# Side-chain changes in a minibinder against a TonB C-terminal domain-containing protein

The binder covers a surface made of helices, strands and their neighbouring loops. The helices offer mostly nonpolar side chains, while the strands and loops mix hydrophobic patches with exposed backbone groups and arginines. This surface belongs to a TonB C-terminal domain-containing protein, and the sequence used here may represent only part of it.

Target sequence: MASAGNKRTSRRGWRPLAWLLGLLALGSASVSAQDAPAHWMAYAASVSGELQQRLQQEQDPHAQRLLAWLQEHPDAPAPLVVSVWVAGDGAISKLEFDSLGDAQVDADLRAALQATPLPAAPPKDMRQPLRLGLTLTQ

The binder is an 83-residue miniprotein with four helices.

Starting sequence: SRERGRLIANILYVMMSMFGSLEGFRRFLKQAKRVLKSLSEEELEEMIRYMRRLRENPESEEEAERIDAVLETLEEVLEEQRQ

Computed backbone of the complex, before any changes:
């Protein structure tokens, strides 16, 4: 009875951006434009997906050390909440989160998330920071 | 799947801060309920767990109220699926 293709599931490259866009299209039943423009929500969802993907990068030693640490600390926060400020060029200008209790791990999280600009700049009028939860599973 | 439930809950959490009022967010949730009904029971349960963990340490009373609104909506959908 060997149908153990479990590693194939974890290696299929989950694409949160693509299905996030599908969800936004389904959920774009609009509130008033003054409450939450759809393009703000689309951007925020894309940031969430991008940052979640950065923490799952196998080639990033910061993300890998963080994931290994979390496996040894099952009482660590889940989800991990971060506040993100994004500059006009897409760079993350500020990143805030409650310390995980280990300075090196905090530095690894910061390096994994903040090292590269986000792929797109935020809308000029978008409310910030973006508060998001990160799920740290592999 | 549980992973999909957590992702959807995370998207709702990020979107909460985009609304200027609790009333506007509640109107959005009422409309989103139709999409939420298409989720599996496992996904809805994972979303509820995710939101309850966020509820433990909200940034503000406003955030707490919005998390509560999401929980109310998810619990309604889940209960309707179980009937």
């Amino acid at each position: 009875m060997a149908s153990a293709g479990n590693k194939r599931t974890s290696r299929r490259g989950w694409r949160p951006l693509a299905w996030l866009l599908g969800l936004l299209a389904l959920g774009s039943a609009s509130v008033s434009a003054q409450d939450a423009p759809a393009h703000w929500m689309a951007y925020a969802a894309s940031v969430s997906g991008e940052l979640q993907q950065r923490l799952q990068q196998e080639q990033d030693p910061h993300a890998q050390r963080l994931l290994a640490w979390l496996q040894e600390h099952p009482d660590a926060p889940a989800p991990l909440v971060v506040s993100v400020w994004v500059a006009g060029d897409g760079a993350i200008s500020k990143l805030e989160f409650d310390s995980l209790g280990d300075a090196q791990v905090d530095a690894d999280l910061r390096a994994a998330l903040q090292a590269t600009p986000l792929p797109a700049a935020p809308p000029k009028d978008m409310r910030q920071p973006l508060r998001l939860g990160l799920t740290l599973t592999q | 799947s549980r992973e999909r439930g957590r992702l959807i809950a995370n998207i709702l959490y990020v979107m909460m801060s985009m609304f200027g009022s609790l009333e506007g967010f509640r109107r959005f949730l009422k409309q989103a309920k139709r999409v939420l009904k298409s989720l599996s029971e496992e996904e809805l349960e994972e979303m509820i767990r995710y939101m309850r963990r966020l509820r433990e340490n909200p940034e503000s009373e406003e955030e707490a109220e919005r998390i509560d609104a999401v929980l109310e909506t998810l619990e309604e959908v889940l209960e309707e699926q179980r009937q």

Every structure and binding effect described here is a computational prediction, not a measurement.

In the starting model, binder helix 1 runs from the region around target W19, past target A44 and S48, to the strand carrying target R131. Helix 2 lies beside target L26 and V31, helix 3 meets the loop at target A78 and P79, and helix 4 approaches target R131. Each mutant is made from the best design so far, called the incumbent, and compared with it. All changes are to binder residues.

## R53F

The predicted effect of R53F is reduced target engagement relative to the incumbent, here the starting design. Binder R53, in helix 3, donates a hydrogen bond to the backbone of target A78. Phenylalanine instead rests against target P77, A78 and P79. The ring finds nonpolar surface, but that apparently does not make up for removing a flexible, charged side chain beside this loop. The change is not kept.

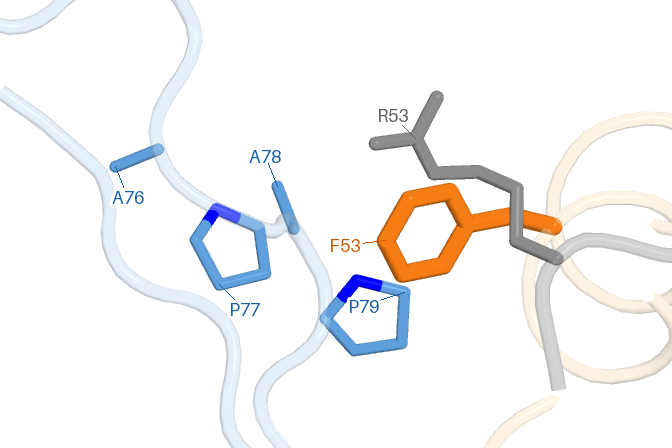
R53F beside target A76, P77, A78 and P79, with the old side chain in gray, the new one in orange and target residues in blue. The close-ups each come from a single predicted structure, whose polar contacts are dashed; the text counts only contacts that most of the models share.

## N10L

N10L likely disfavors complex formation, and by a large margin. Binder N10, in helix 1, lies against target G133 and forms hydrogen bonds with its backbone and with target S48, linking a target strand to a target helix. Leucine is similar in size, but its side chain cannot form hydrogen bonds. The mutant cannot be placed reliably on the target, so the explanation is an inference: leucine would cover polar groups without offering them a partner. The incumbent stands.

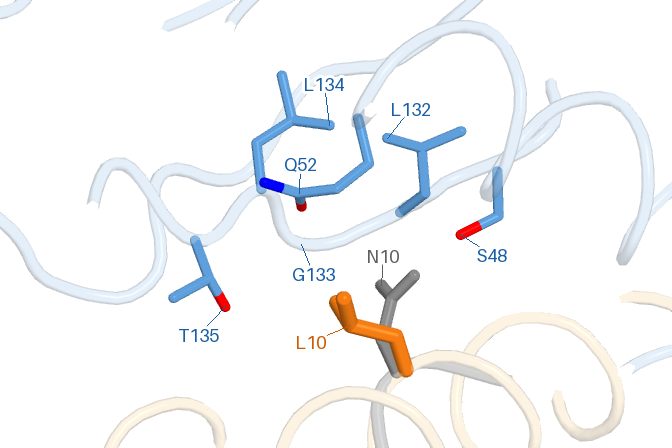
N10L laid onto the earlier design's pose, near target S48, Q52 and G133.

## N10F

N10F is predicted to leave the design a much weaker binder. Phenylalanine also removes the amide that reaches target S48 and G133, and it adds a bulky ring. Again no trustworthy bound arrangement emerges. Since an aliphatic and an aromatic replacement both fare badly, lost polarity is a simpler explanation than size alone. Asparagine stays.

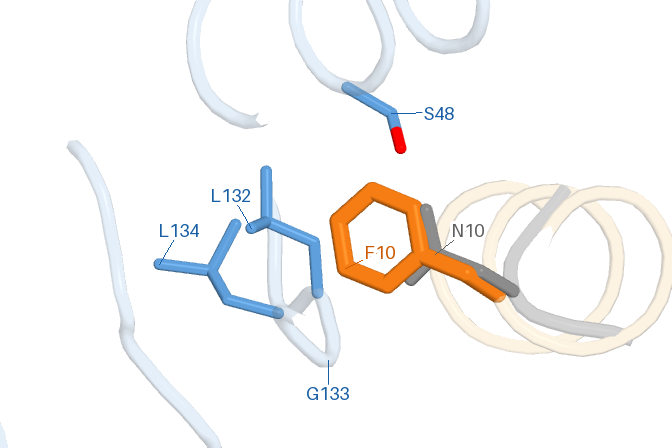
N10F superimposed on the earlier design's pose, with target S48, L132, G133 and L134.

## R4M

Mutant R4M is classed as roughly preserving predicted affinity. Near the start of helix 1, binder R4 leans on target W19, whereas methionine touches target R15 and P16. Elsewhere, binder L12 and L36 pick up target W19, and binder E43 forms a salt bridge with target R15, while binder R53 loses its hydrogen bond to target A78. The contacts are redistributed with no clear net benefit, and the change is not carried forward.

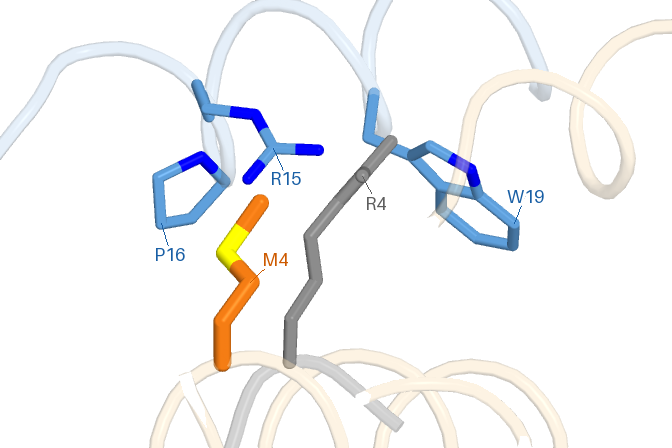
R4M with target R15, P16 and W19.

## L54Q

L54Q in the binder greatly weakens computed binding to the target. Binder L54, in helix 3, sits against the ring of target P79, a natural partner for a hydrocarbon side chain. With glutamine, the model gives no dependable placement from which to read new contacts. A plausible inference is that the amide would have to shed water here without gaining hydrogen bonds in return. Leucine is retained.

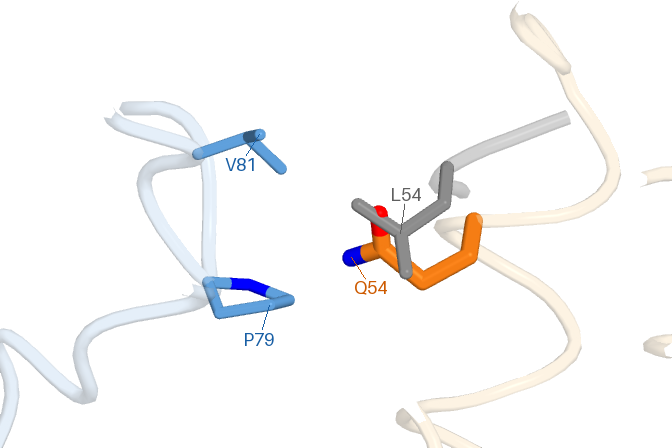
L54Q next to target P79 and V81.

## E63Q

Judged against the incumbent, E63Q confers sharply diminished predicted binding. Binder E63, in helix 4, forms a salt bridge with target R131, as does binder E59 in the preceding loop. Glutamine keeps nearly the same shape but removes the negative charge, and the mutant's position on the target becomes uncertain. Because so little else is altered, the charge is probably what matters. The change is dropped.

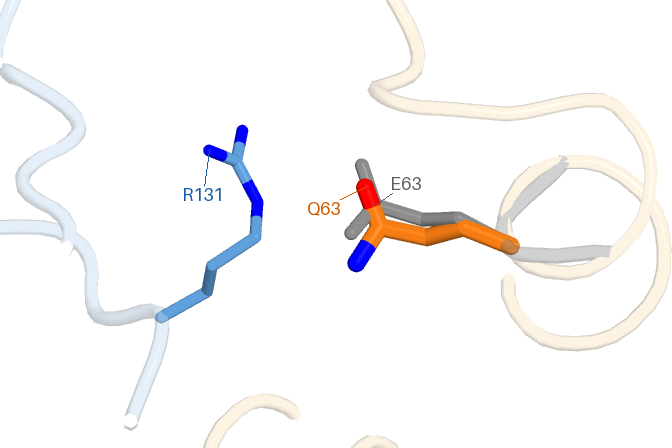
E63Q laid onto the earlier design's pose, beside target R131.

## S21K

With S21K, modelled target engagement is comparable to the incumbent's. Binder S21, in the loop after helix 1, only grazes target D35, and lysine makes no lasting contact at all. Placing a positive charge near an aspartate does not guarantee a salt bridge. Meanwhile, binder V35 trades target L26 for L23, and binder L7 loses touch with target P16. The incumbent is unchanged.

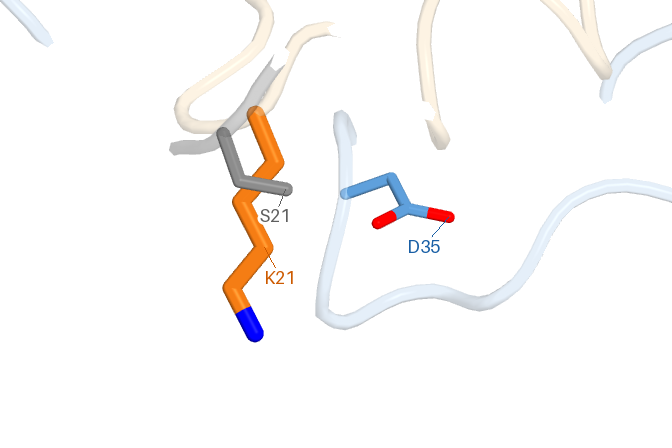
S21K and target D35.

## V14Q

V14Q is expected to disfavor complex formation. Binder V14, in helix 1, fits against target A44 and L132. Glutamine keeps those contacts and adds a hydrogen bond to target S48, which looks attractive on paper. The likely cost is that a longer, polar side chain now occupies a nonpolar spot, and the new bond may not repay its loss of water. Valine stays.

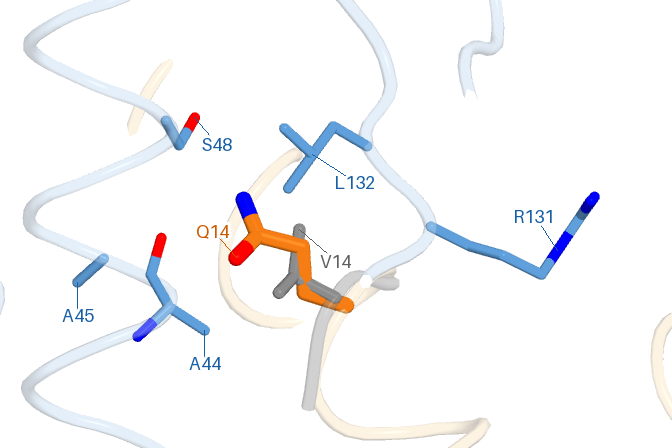
V14Q among target A44, A45, S48 and L132.

## L7R

L7R leaves the design a much stronger binder in the prediction. Binder L7, in helix 1, touches target P16, while arginine has no consistent partner on the target. Binder I11 also loses contact with target L20, and binder F19 with target M41.

These contacts do not explain the gain. Arginine may suit a solvent-facing position better, or it may favor a somewhat different seating of the helix, but both ideas are conjecture. The L7R mutant becomes the incumbent.

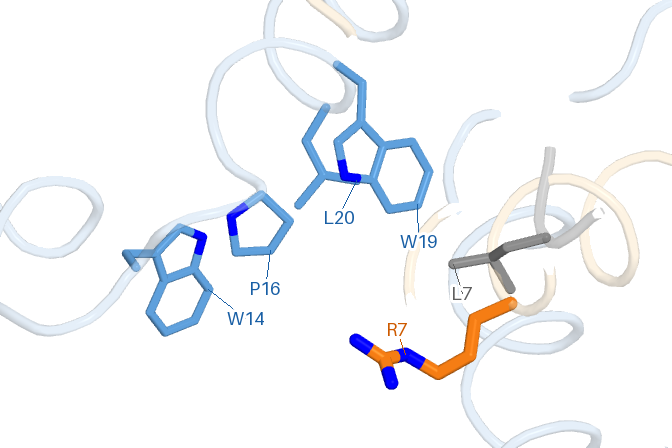
L7R with target W14, P16, W19 and L20.

## N10Q

Mutant N10Q is classed as enhancing predicted affinity. In the L7R incumbent, binder N10 touches target G133 and hydrogen-bonds to its backbone. Glutamine keeps that bond, lies against target S48 and forms a hydrogen bond with target Q52. Binder Y13 and Y50 also gain contact with target G133.

Unlike leucine and phenylalanine, glutamine preserves the amide, and its extra methylene plausibly helps it span the gap between strand and helix. The change is kept, so the incumbent now carries L7R+N10Q.

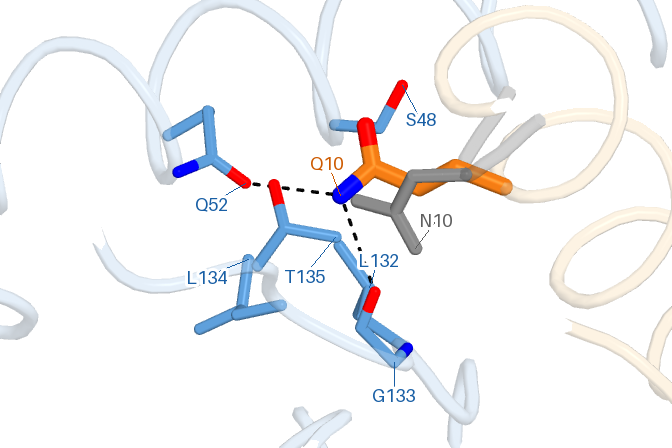
N10Q among target S48, Q52, G133 and T135.

## L54V

L54V in the binder leaves computed binding about as it is. Valine meets target P79 just as leucine does. Binder S17 gains contact with target R131, while binder I11 and V35 lose target W19 and G22, respectively. Set beside L54Q, which was made in the starting design, this suggests that nonpolar character matters more than length at position 54. The incumbent keeps leucine.

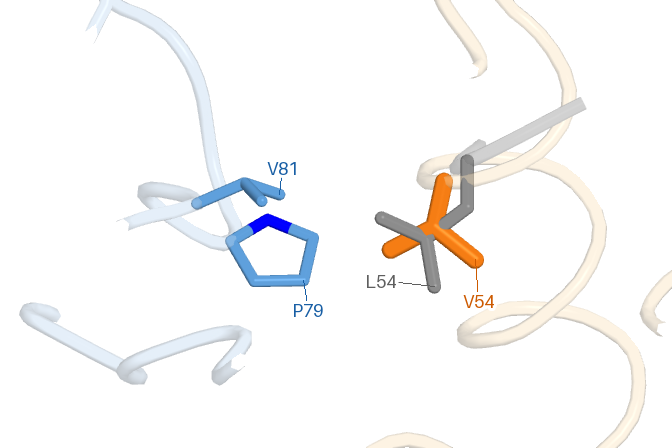
L54V next to target P79 and V81.

## R53K

Judged against the incumbent, R53K confers no clear change in predicted binding. Binder R53 now rests on target P79 as well as bonding to the backbone of target A78. Lysine keeps only the proline contact, and binder Y13 loses target V81.

The hydrogen bond therefore seems dispensable, as R4M also suggests. The drop with R53F may have more to do with losing a flexible, basic side chain. Arginine remains.

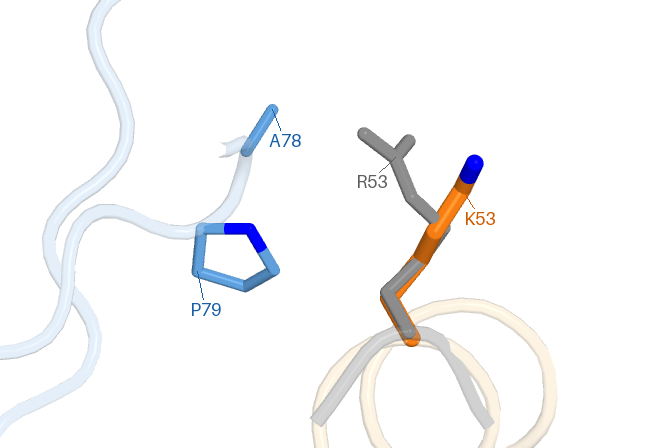
R53K beside target A78 and P79.

## M15L

Modelled target engagement with M15L is on a par with the incumbent's. Binder M15, in helix 1, now lies against target W40 and M41, and leucine covers the same residues. Binder S17 gains contact with target R131 and binder E62 forms a salt bridge with target R127, while binder V14 loses target L130. Either hydrophobic side chain appears to serve this patch, and the change is not adopted.

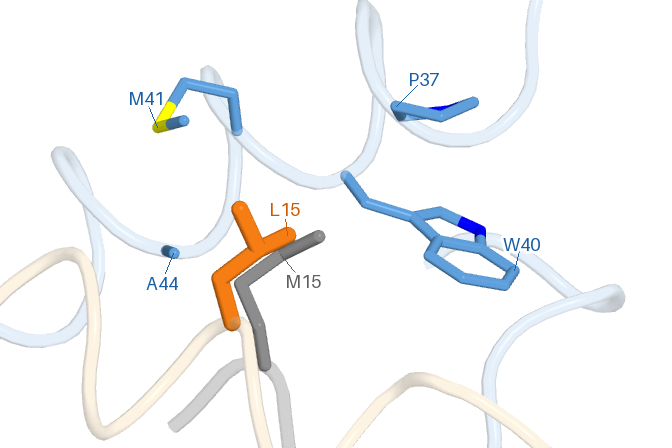
M15L with target P37, W40, M41 and A44.

## V35L

V35L likely leaves complex formation unaffected. Binder V35, in helix 2, sits on target G22, L23 and L26, and the longer leucine also reaches target W19. Contacts shift along helix 1 too: for example, binder M15 gains target L23, while binder Y13 and V14 lose target V81 and L130, respectively. The added reach brings no evident advantage, perhaps because valine already covers this helix face adequately. Valine is retained.

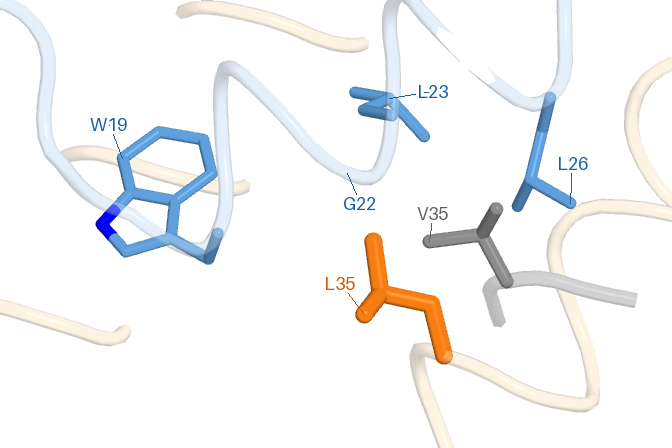
V35L against target W19, G22, L23 and L26.

## M18I

M18I is predicted to leave the design about as good a binder. At the end of helix 1, binder M18 nestles among target W40, A44, M126 and L130. Isoleucine keeps these partners apart from A44, while binder I11 and V35 lose target W19 and G22, respectively. This hydrophobic pocket seems to accept a branched side chain as well as a straight one. The incumbent stands.

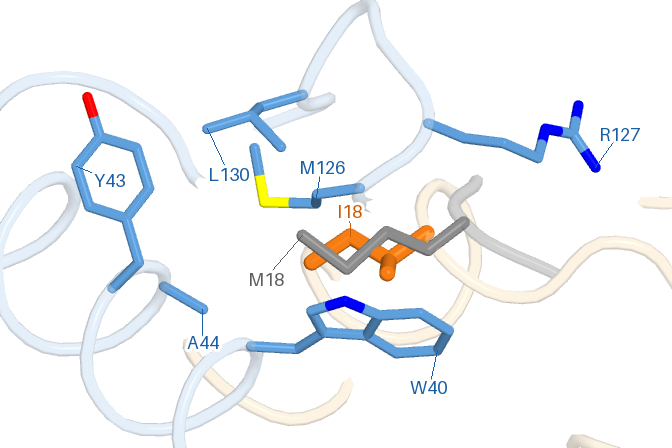
M18I among target W40, A44, M126 and L130.

## M18E

Mutant M18E is classed as greatly lowering predicted affinity. Glutamate still touches target W40 and M126, but gives up methionine's contacts with target A44 and L130. It instead meets target R127 and hydrogen-bonds to its backbone, and binder V35 loses target G22. Since isoleucine loses the A44 and G22 contacts without evident harm, the likelier cause is a carboxylate placed in nonpolar surroundings. Methionine stays.

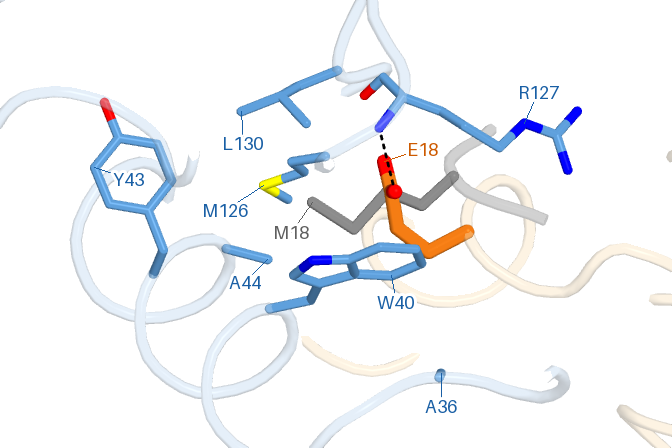
M18E among target W40, A44, M126, R127 and L130.

## The resulting design

The best design in the series is L7R+N10Q. It is predicted to bind far better than the starting design, and its interface is modelled with confidence.

Final sequence: SRERGRRIAQILYVMMSMFGSLEGFRRFLKQAKRVLKSLSEEELEEMIRYMRRLRENPESEEEAERIDAVLETLEEVLEEQRQ

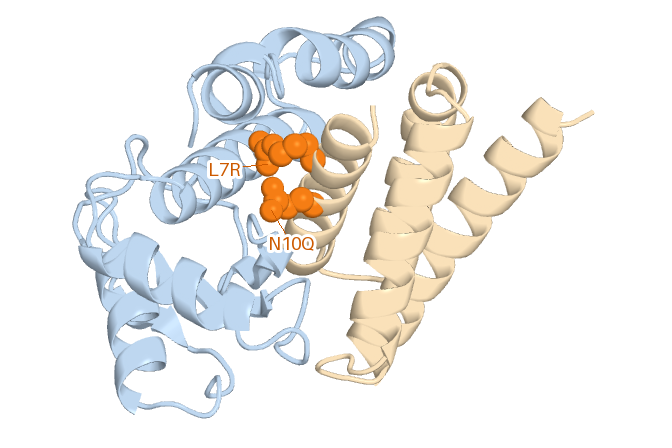
The whole final complex, with the target in pale blue, the binder in pale orange and the side chains of L7R+N10Q as orange spheres.

## What this target wants from a binder

The predictions favor a hydrophobic face on helix 1 with a polar anchor at position 10. Glutamine does best there among the residues tried, linking target Q52 to the backbone of target G133. Binder position 14 favors valine over glutamine against target A44 and L132. Around target W40, position 15 accepts methionine or leucine, and position 18 methionine or isoleucine. Position 7 strongly favors arginine over leucine, although no direct contact accounts for this.

On the other helices, the models favor an aliphatic residue at binder position 35 against target L23 and L26, and another at 54 against target P79, with arginine or lysine at 53. They also favor a negative charge at 63, which joins binder E59 in pairing with target R131. Binder Y13 and Y50 contact the strand carrying target G133, but no mutant tests them.

The predictions argue against hydrophobic replacements at binder position 10, polar or charged ones at 14, 18 and 54, phenylalanine at 53, and loss of the charge at 63. They favor matching each side chain to the polarity of its surroundings over simply adding a contact or a hydrogen bond.